# Design review: a nanobody against an HD domain-containing protein

## The two chains

The target is an HD domain-containing protein from the Terrabacteria group, and the chain shown may be one domain of it. The binder is a nanobody, a single antibody domain that reaches its target mainly through three loops, CDR1, CDR2 and CDR3. Residues are numbered sequentially along each chain as shown, not by an antibody scheme.

Target sequence: MKIPLLEFPLTGRTFDAFKLAREAHRGQVDRAGDPYILHPVYVANLAYRLTKDQADWENYVCAALLHDTVEDTKITLEDLEKSFPKEVTEAVRLLTHSPGKSYLDYVRSIRKSGNSVALMVKFCDLIHNSNLSRLPKVTAGDRKRVEKYKKAKAILAGEM

Starting binder sequence: EVQLVESGGGLVQPGGSLRLSCTTSTSLFSLVFMGWYRQAPGKQRELVASILNFGITLYADSMKGRFTISRDNARNTVFLEMNNLTTEDTAVYYCNAIRIDSDLEAYDYWGQGTQVTVSS

Structure prediction before any mutation:
Amino acid sequence: MKIPLLEFPLTGRTFDAFKLAREAHRGQVDRAGDPYILHPVYVANLAYRLTKDQADWENYVCAALLHDTVEDTKITLEDLEKSFPKEVTEAVRLLTHSPGKSYLDYVRSIRKSGNSVALMVKFCDLIHNSNLSRLPKVTAGDRKRVEKYKKAKAILAGEM
Amino acid sequence: EVQLVESGGGLVQPGGSLRLSCTTSTSLFSLVFMGWYRQAPGKQRELVASILNFGITLYADSMKGRFTISRDNARNTVFLEMNNLTTEDTAVYYCNAIRIDSDLEAYDYWGQGTQVTVSS
């Protein structure tokens, strides 16, 4: 089983975020068959590398670690609000795709929010999710998802 | 493999302005991050401003309002416009870029730097 490599400092908050995300995603796997926790860890590592010189870098890393917890696990926003500041929980709220909203409209809502944490995390998320080379077998469904992600990146960039 | 060439440094009086340029050997769309750092004598290199390939800019708190980062994708060039300069802005200014390869590995590239000197 692959073990996540953390490339950001462990503070009280980033340790709590990692621990919560690891437990919440326990037993989940990605499309490559790897432990799902490797995805939020990649997103957080990239977010850290892009924000490490900002005073509020912890908010970016925590939001990255937690960004799928409400969407894909039993964790609620109320659960997160007990342990994380509003800057983190508001970003996770924006990053959580509501039923009944198209994926691209969800991405547009993130762009319109002007929330730097949510925008950064979604950008890093799309970089990871758009990469086909880590899949052992590329299906037509995988290619269709990547085309959706290309449109999402264009929406974030203001090109659509 | 990515080359970065800074220009636009020089000597300027306090209150003056300079525009730094960083031209890359590759498309700016292939670079997820472009940043300007500076290093004054005896100090650690510090971030001044950065821009992501979808246009989000981030500034060091001390630089807000005086410095503007921008890019020209057609010319593969990132700019730093510096206004109302003081002697505290004297430093070597470095361009930095991050590329992510097909294996999702991130690589940093640095220019050689351009000197900015603010002096009466």

The structures were predicted, and the binding outcomes were read from interface scores on those predictions; nothing here was measured.

## The site before any edit

The modelled site was mostly helical. One part was greasy: the target's Leu119, Met120 and Phe123, with Leu156 and Ala157 nearby. The binder's CDR2 covered this part with Leu52, Asn53, Phe54 and Ile56, while Val32 of CDR1 also touched Phe123. Beside it, the binder's Phe33 sat against the target's Leu50, and its Leu58 against Gln54.

The rest of the site was more polar. The binder's Tyr37 hydrogen-bonded to the target's Asp53, and Leu47 lay against the same residue. In CDR3, Asp108 formed a salt bridge with the target's Arg49, and Ala106 and Ser102 made backbone hydrogen bonds to Arg49 and Asn131. Leu104 nestled among Tyr42, Ile127, His128 and Asn131, with Ile100 also on Ile127.

## CDR3 beside Ile127

The first trial made the edit Ile100Met in CDR3. Predicted binding verdict for Ile100Met in the binder: worsened. Ile100 had rested on the target's Ile127; Met100 turned up against Leu46 instead. Both side chains are hydrophobic, so the loss may reflect the change of shape and of partner rather than any change in polarity. The starting design remained the working design.

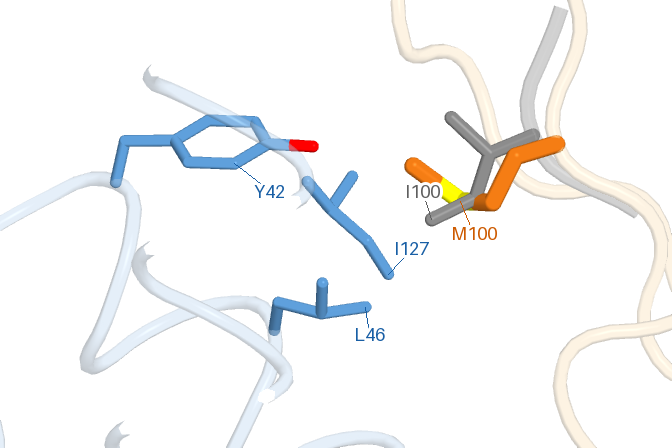
Ile100Met in close-up, with the old side chain in gray, the new one in orange, and the target's Tyr42, Leu46 and Ile127 in blue. These views use one predicted model apiece and draw its polar contacts as dashes; the text goes by what most predictions agree on, which may be fewer bonds.

## CDR2 over the helical face

The next trial made the edit Ile56Leu in CDR2. For the binder in complex with the target, the Ile56Leu variant was predicted to be a strongly affinity-enhancing change. Ile56 had touched the target's Leu119, whereas Leu56 lay against Ser116 and Met120. The binder's Tyr37 also gained packing against Asp53. Leucine is as greasy as isoleucine but differently branched, and that shape may have suited this patch better. Leu56 was carried forward into the working design.

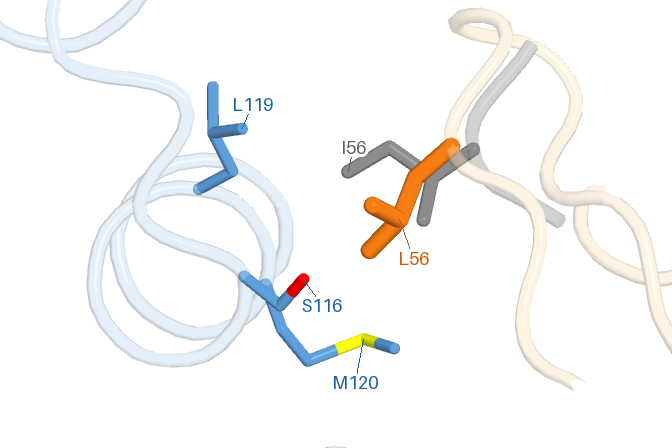
Ile56Leu in close-up against the target's Ser116, Leu119 and Met120.

The following trial made the edit Phe54Ala, also in CDR2. When introduced into this binder, Phe54Ala was predicted to impair binding to the target. In the working design Phe54 spread over the target's Leu119, Phe123, Leu156 and Ala157; the small Ala54 kept only Phe123 and Leu156. The binder's Leu52 picked up a contact with Phe123, but this did not offset the drop. The likely reason is lost hydrophobic bulk. Phe54 stayed.

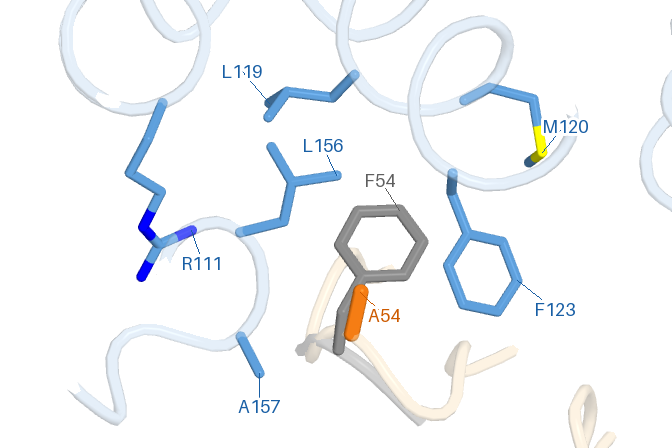
Phe54Ala in close-up, with the target's Arg111, Leu119, Met120, Phe123, Leu156 and Ala157.

Next came the edit Leu58Ile, near the end of CDR2. Predicted binding verdict for Leu58Ile in the binder: much worsened. The new side chain still rested on the target's Gln54, as the old one had. The only listed loss was elsewhere, where the binder's Leu56 no longer met Met120. So small a difference in contacts does not account for so large a predicted drop. The working design kept Leu58.

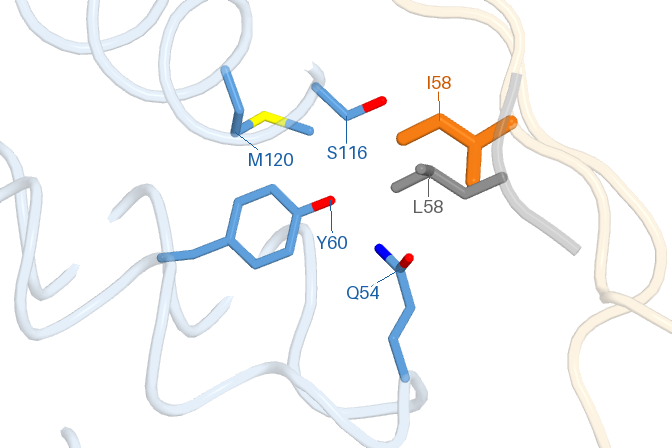
Leu58Ile in close-up, with the target's Gln54, Tyr60, Ser116 and Met120.

Position 54 was then revisited with the edit Phe54Glu. For the binder in complex with the target, the Phe54Glu variant was predicted to be a strongly affinity-reducing change. Glu54 held on to Phe123 alone and gave up Leu119, Leu156 and Ala157. Val32 gained a contact with the target's Ile127, while Tyr37 lost its packing on Asp53. A charged side chain is probably a poor fit among such hydrophobic neighbors, and the predicted drop was larger than with alanine. Phe54 stayed again.

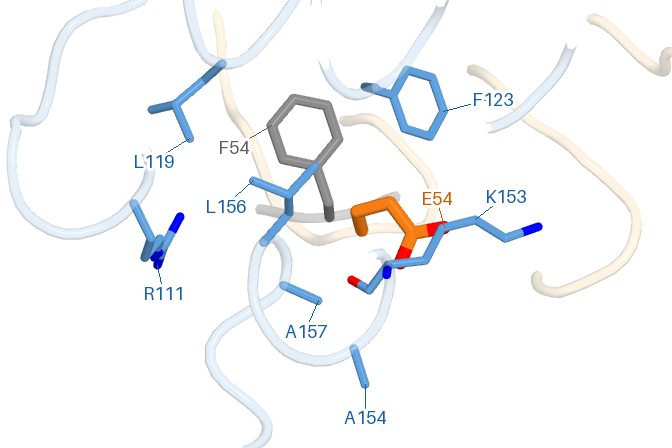
Phe54Glu in close-up, with the target's Arg111, Leu119, Phe123, Lys153, Ala154, Leu156 and Ala157.

The next trial made the edit Leu56Glu in the working design. When introduced into this binder, Leu56Glu was predicted to impair binding to the target severely. Leu56 had lain against Ser116 and Met120; Glu56 could not be placed with any confidence, so no contact can be credited to it. Putting a charge where a greasy side chain had been is the likely problem. Leu56 was retained.

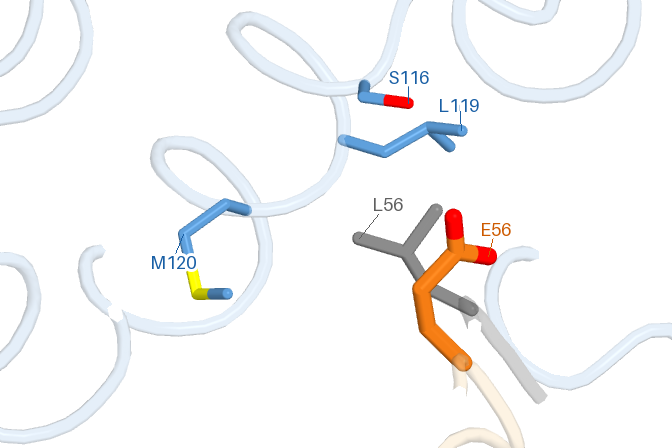
Leu56Glu in close-up, with the target's Ser116, Leu119 and Met120.

## CDR3 near Ser133

Attention moved to CDR3 with the edit Asp103Glu. Predicted binding verdict for Asp103Glu in the binder: steady. Asp103 had made only a marginal contact with the target's Ser133, and Glu103 made no lasting contact with the target at all. The charge was unchanged, and there was little interaction to lose, which fits the flat result. With nothing gained, Asp103 stayed in the working design.

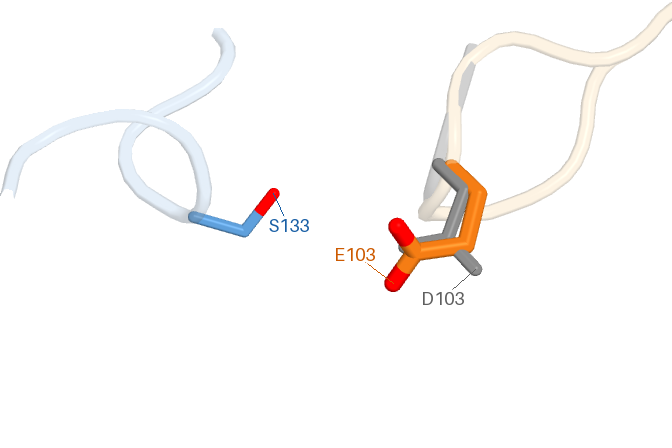
Asp103Glu in close-up, with the target's Ser133.

## CDR1 against Leu50

In CDR1, the next trial made the edit Phe33Asp. For the binder in complex with the target, the Phe33Asp variant was predicted to be an affinity-reducing change. Both the old and the new side chain touched the target's Leu50, and the binder's Leu52 reached Leu50 as well. Tyr37, however, lost its packing on Asp53. An acidic group is presumably a weaker partner for leucine than an aromatic ring. Phe33 was kept.

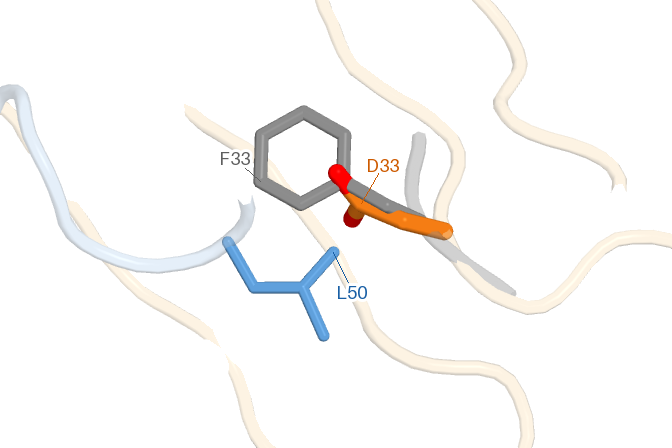
Phe33Asp in close-up, with the target's Leu50.

The same position then received the edit Phe33Trp. When introduced into this binder, Phe33Trp was predicted to impair binding to the target severely. Trp33 still covered Leu50, and its side chain added a hydrogen bond to that residue's backbone. Leu52 gained Phe123 and Leu56 gained Leu119. Against this, the binder's Leu104 lost its backbone hydrogen bond to Tyr42 and its packing on His128. The larger ring system may have cost more in CDR3 than it gained locally. Phe33 remained in place.

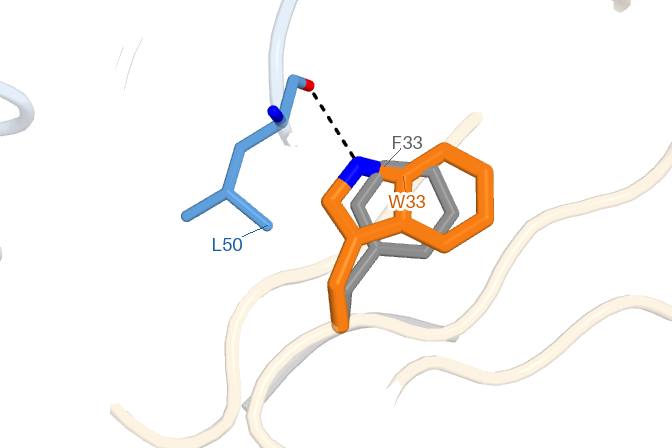
Phe33Trp in close-up, with the target's Leu50.

## CDR2 again, from center to edge

Back in CDR2, the next trial made the edit Leu56Asn. Predicted binding verdict for Leu56Asn in the binder: much worsened. As with glutamate, the new side chain had no reliable modelled position, and the contacts of Leu56 with Ser116 and Met120 could not be replaced. Asparagine is uncharged, so polarity alone seems enough to do harm here. Leu56 stayed.

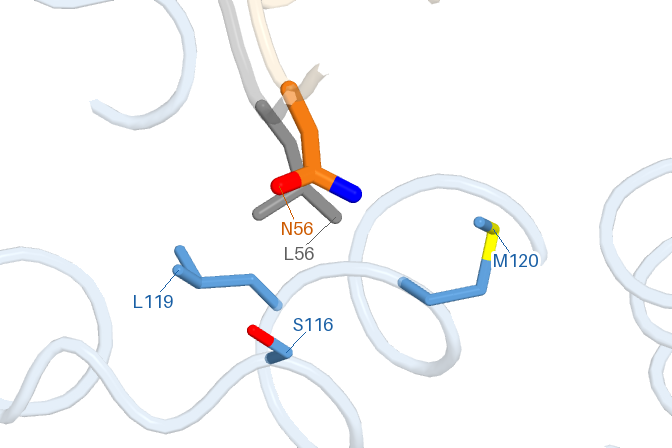
Leu56Asn in close-up, with the target's Ser116, Leu119 and Met120.

The edit Leu52His followed. For the binder in complex with the target, the Leu52His variant was predicted to be an affinity-reducing change. His52 still lay on the target's Met120, as Leu52 had. Around it, Phe54 gained Met120 and a backbone hydrogen bond to Arg111 but lost Leu156, and Leu56 lost Met120. A more polar ring is probably less at home beside methionine than leucine is. Leu52 was kept.

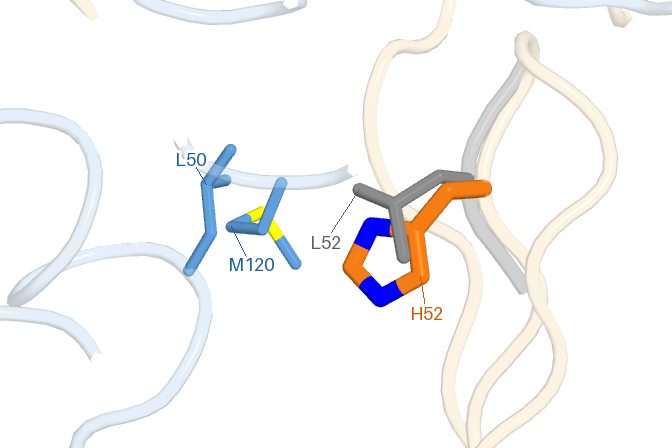
Leu52His in close-up, with the target's Leu50 and Met120.

Next was the edit Tyr59Glu. When introduced into this binder, Tyr59Glu was predicted to impair binding to the target. Old and new side chains alike only grazed the target's Gln54, and the one listed loss was Leu56's contact with Met120. The contacts do not show clearly why the edit hurt. Tyr59 stayed.

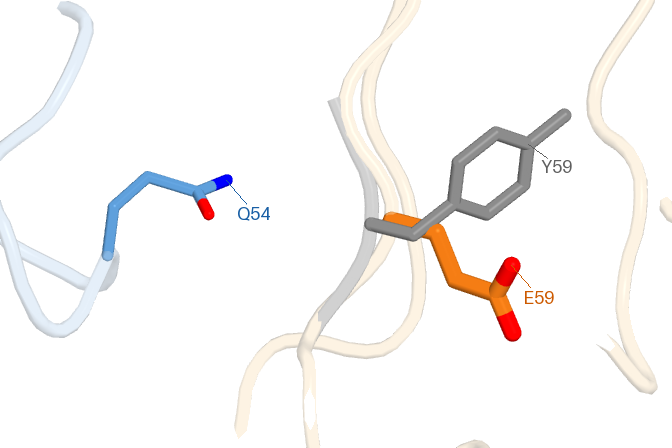
Tyr59Glu in close-up, with the target's Gln54.

The edit Asn53Met came next. Predicted binding verdict for Asn53Met in the binder: worsened. Asn53 and Met53 both rested on the target's Phe123, so added greasiness brought no listed contact of its own. Meanwhile Tyr37 lost its packing on Asp53, and Leu56 again lost Met120. The longer side chain may have unsettled its neighbors, though the contacts cannot prove it. Asn53 was retained.

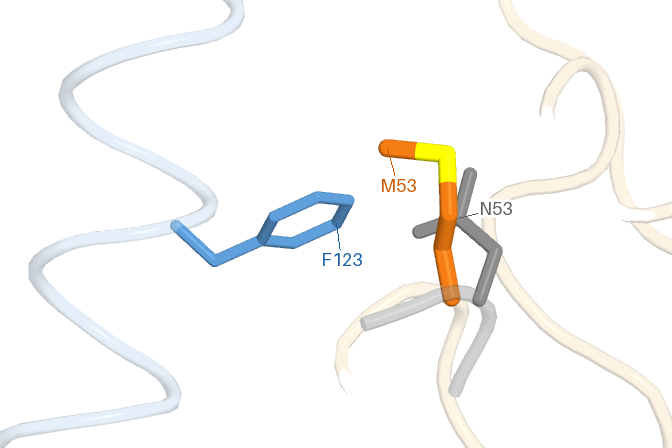
Asn53Met in close-up, with the target's Phe123.

The trial after that made the edit Phe54Ile. For the binder in complex with the target, the Phe54Ile variant was predicted to be an affinity-enhancing change. Ile54 kept Phe123, Leu156 and Ala157 and gave up Leu119, which Leu56 then reached. Leu52 also gained Phe123. Isoleucine is smaller than phenylalanine yet still hydrophobic, and that intermediate size may have let the neighboring leucines settle more closely. Ile54 joined Leu56 in the working design.

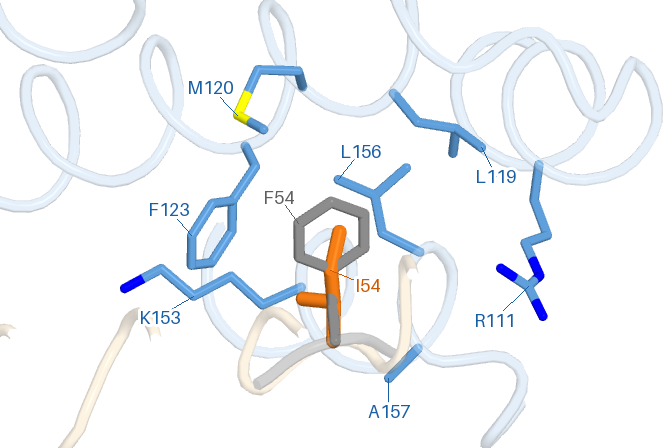
Phe54Ile in close-up, with the target's Arg111, Leu119, Met120, Phe123, Lys153, Leu156 and Ala157.

## CDR1 near Glu159

The next trial made the edit Phe29Arg in CDR1. When introduced into this binder, Phe29Arg was predicted to have no real effect on binding to the target. Phe29 had only brushed the target's Glu159, while Arg29 formed a salt bridge with it. Opposite charges explain the new contact, but it brought no predicted gain, perhaps because it lay apart from the main hydrophobic contacts. The working design kept Phe29.

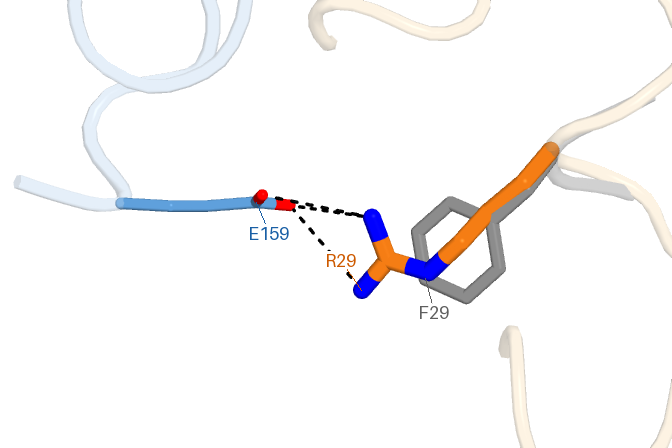
Phe29Arg in close-up, with the target's Glu159.

## The design that resulted

The best design overall was therefore the starting binder with Ile56Leu and Phe54Ile, predicted to bind far better than the start.

Final binder sequence: EVQLVESGGGLVQPGGSLRLSCTTSTSLFSLVFMGWYRQAPGKQRELVASILNIGLTLYADSMKGRFTISRDNARNTVFLEMNNLTTEDTAVYYCNAIRIDSDLEAYDYWGQGTQVTVSS

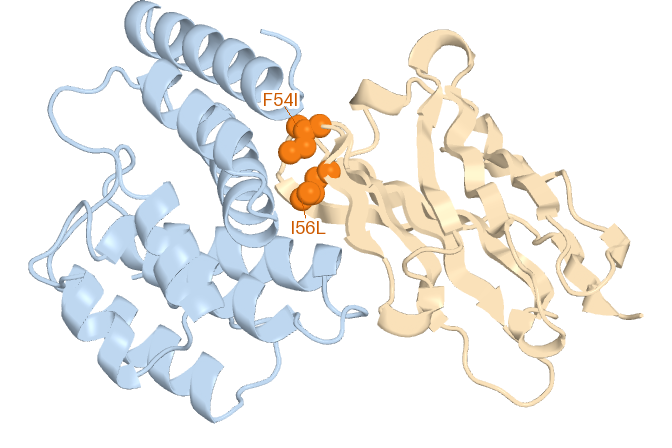
The whole final complex, with the target in pale blue, the binder in pale orange, and the edited side chains Leu56 and Ile54 as orange spheres.

## What this target wants from a binder

The predictions favor a hydrophobic CDR2 laid over the target's Leu119, Met120 and Phe123. Position 56 was the most demanding: leucine was favored over isoleucine, and both glutamate and asparagine were strongly disfavored. Position 54 wants a mid-sized greasy side chain. Isoleucine was favored over phenylalanine, alanine appeared too small, and glutamate did worst. Leucine is the better-supported choice at 52 and 58, although the strong preference at 58 remains unexplained. Asn53 and Tyr59 are best left alone, on the evidence of one edit each.

At position 33, phenylalanine suits Leu50 better than either an acidic residue or the larger tryptophan, even though tryptophan gained a hydrogen bond. In CDR3, Ile100 was preferred to methionine. The Asp108 salt bridge with Arg49, the Tyr37 hydrogen bond to Asp53 and the backbone hydrogen bonds of CDR3 persisted in the final model. None of those residues was edited, so keeping them is prudent rather than proven.

What to avoid is polarity or charge in the center of CDR2, and added bulk that disturbs neighboring contacts. A new contact is not a gain in itself: the salt bridge to Glu159 left the prediction unchanged.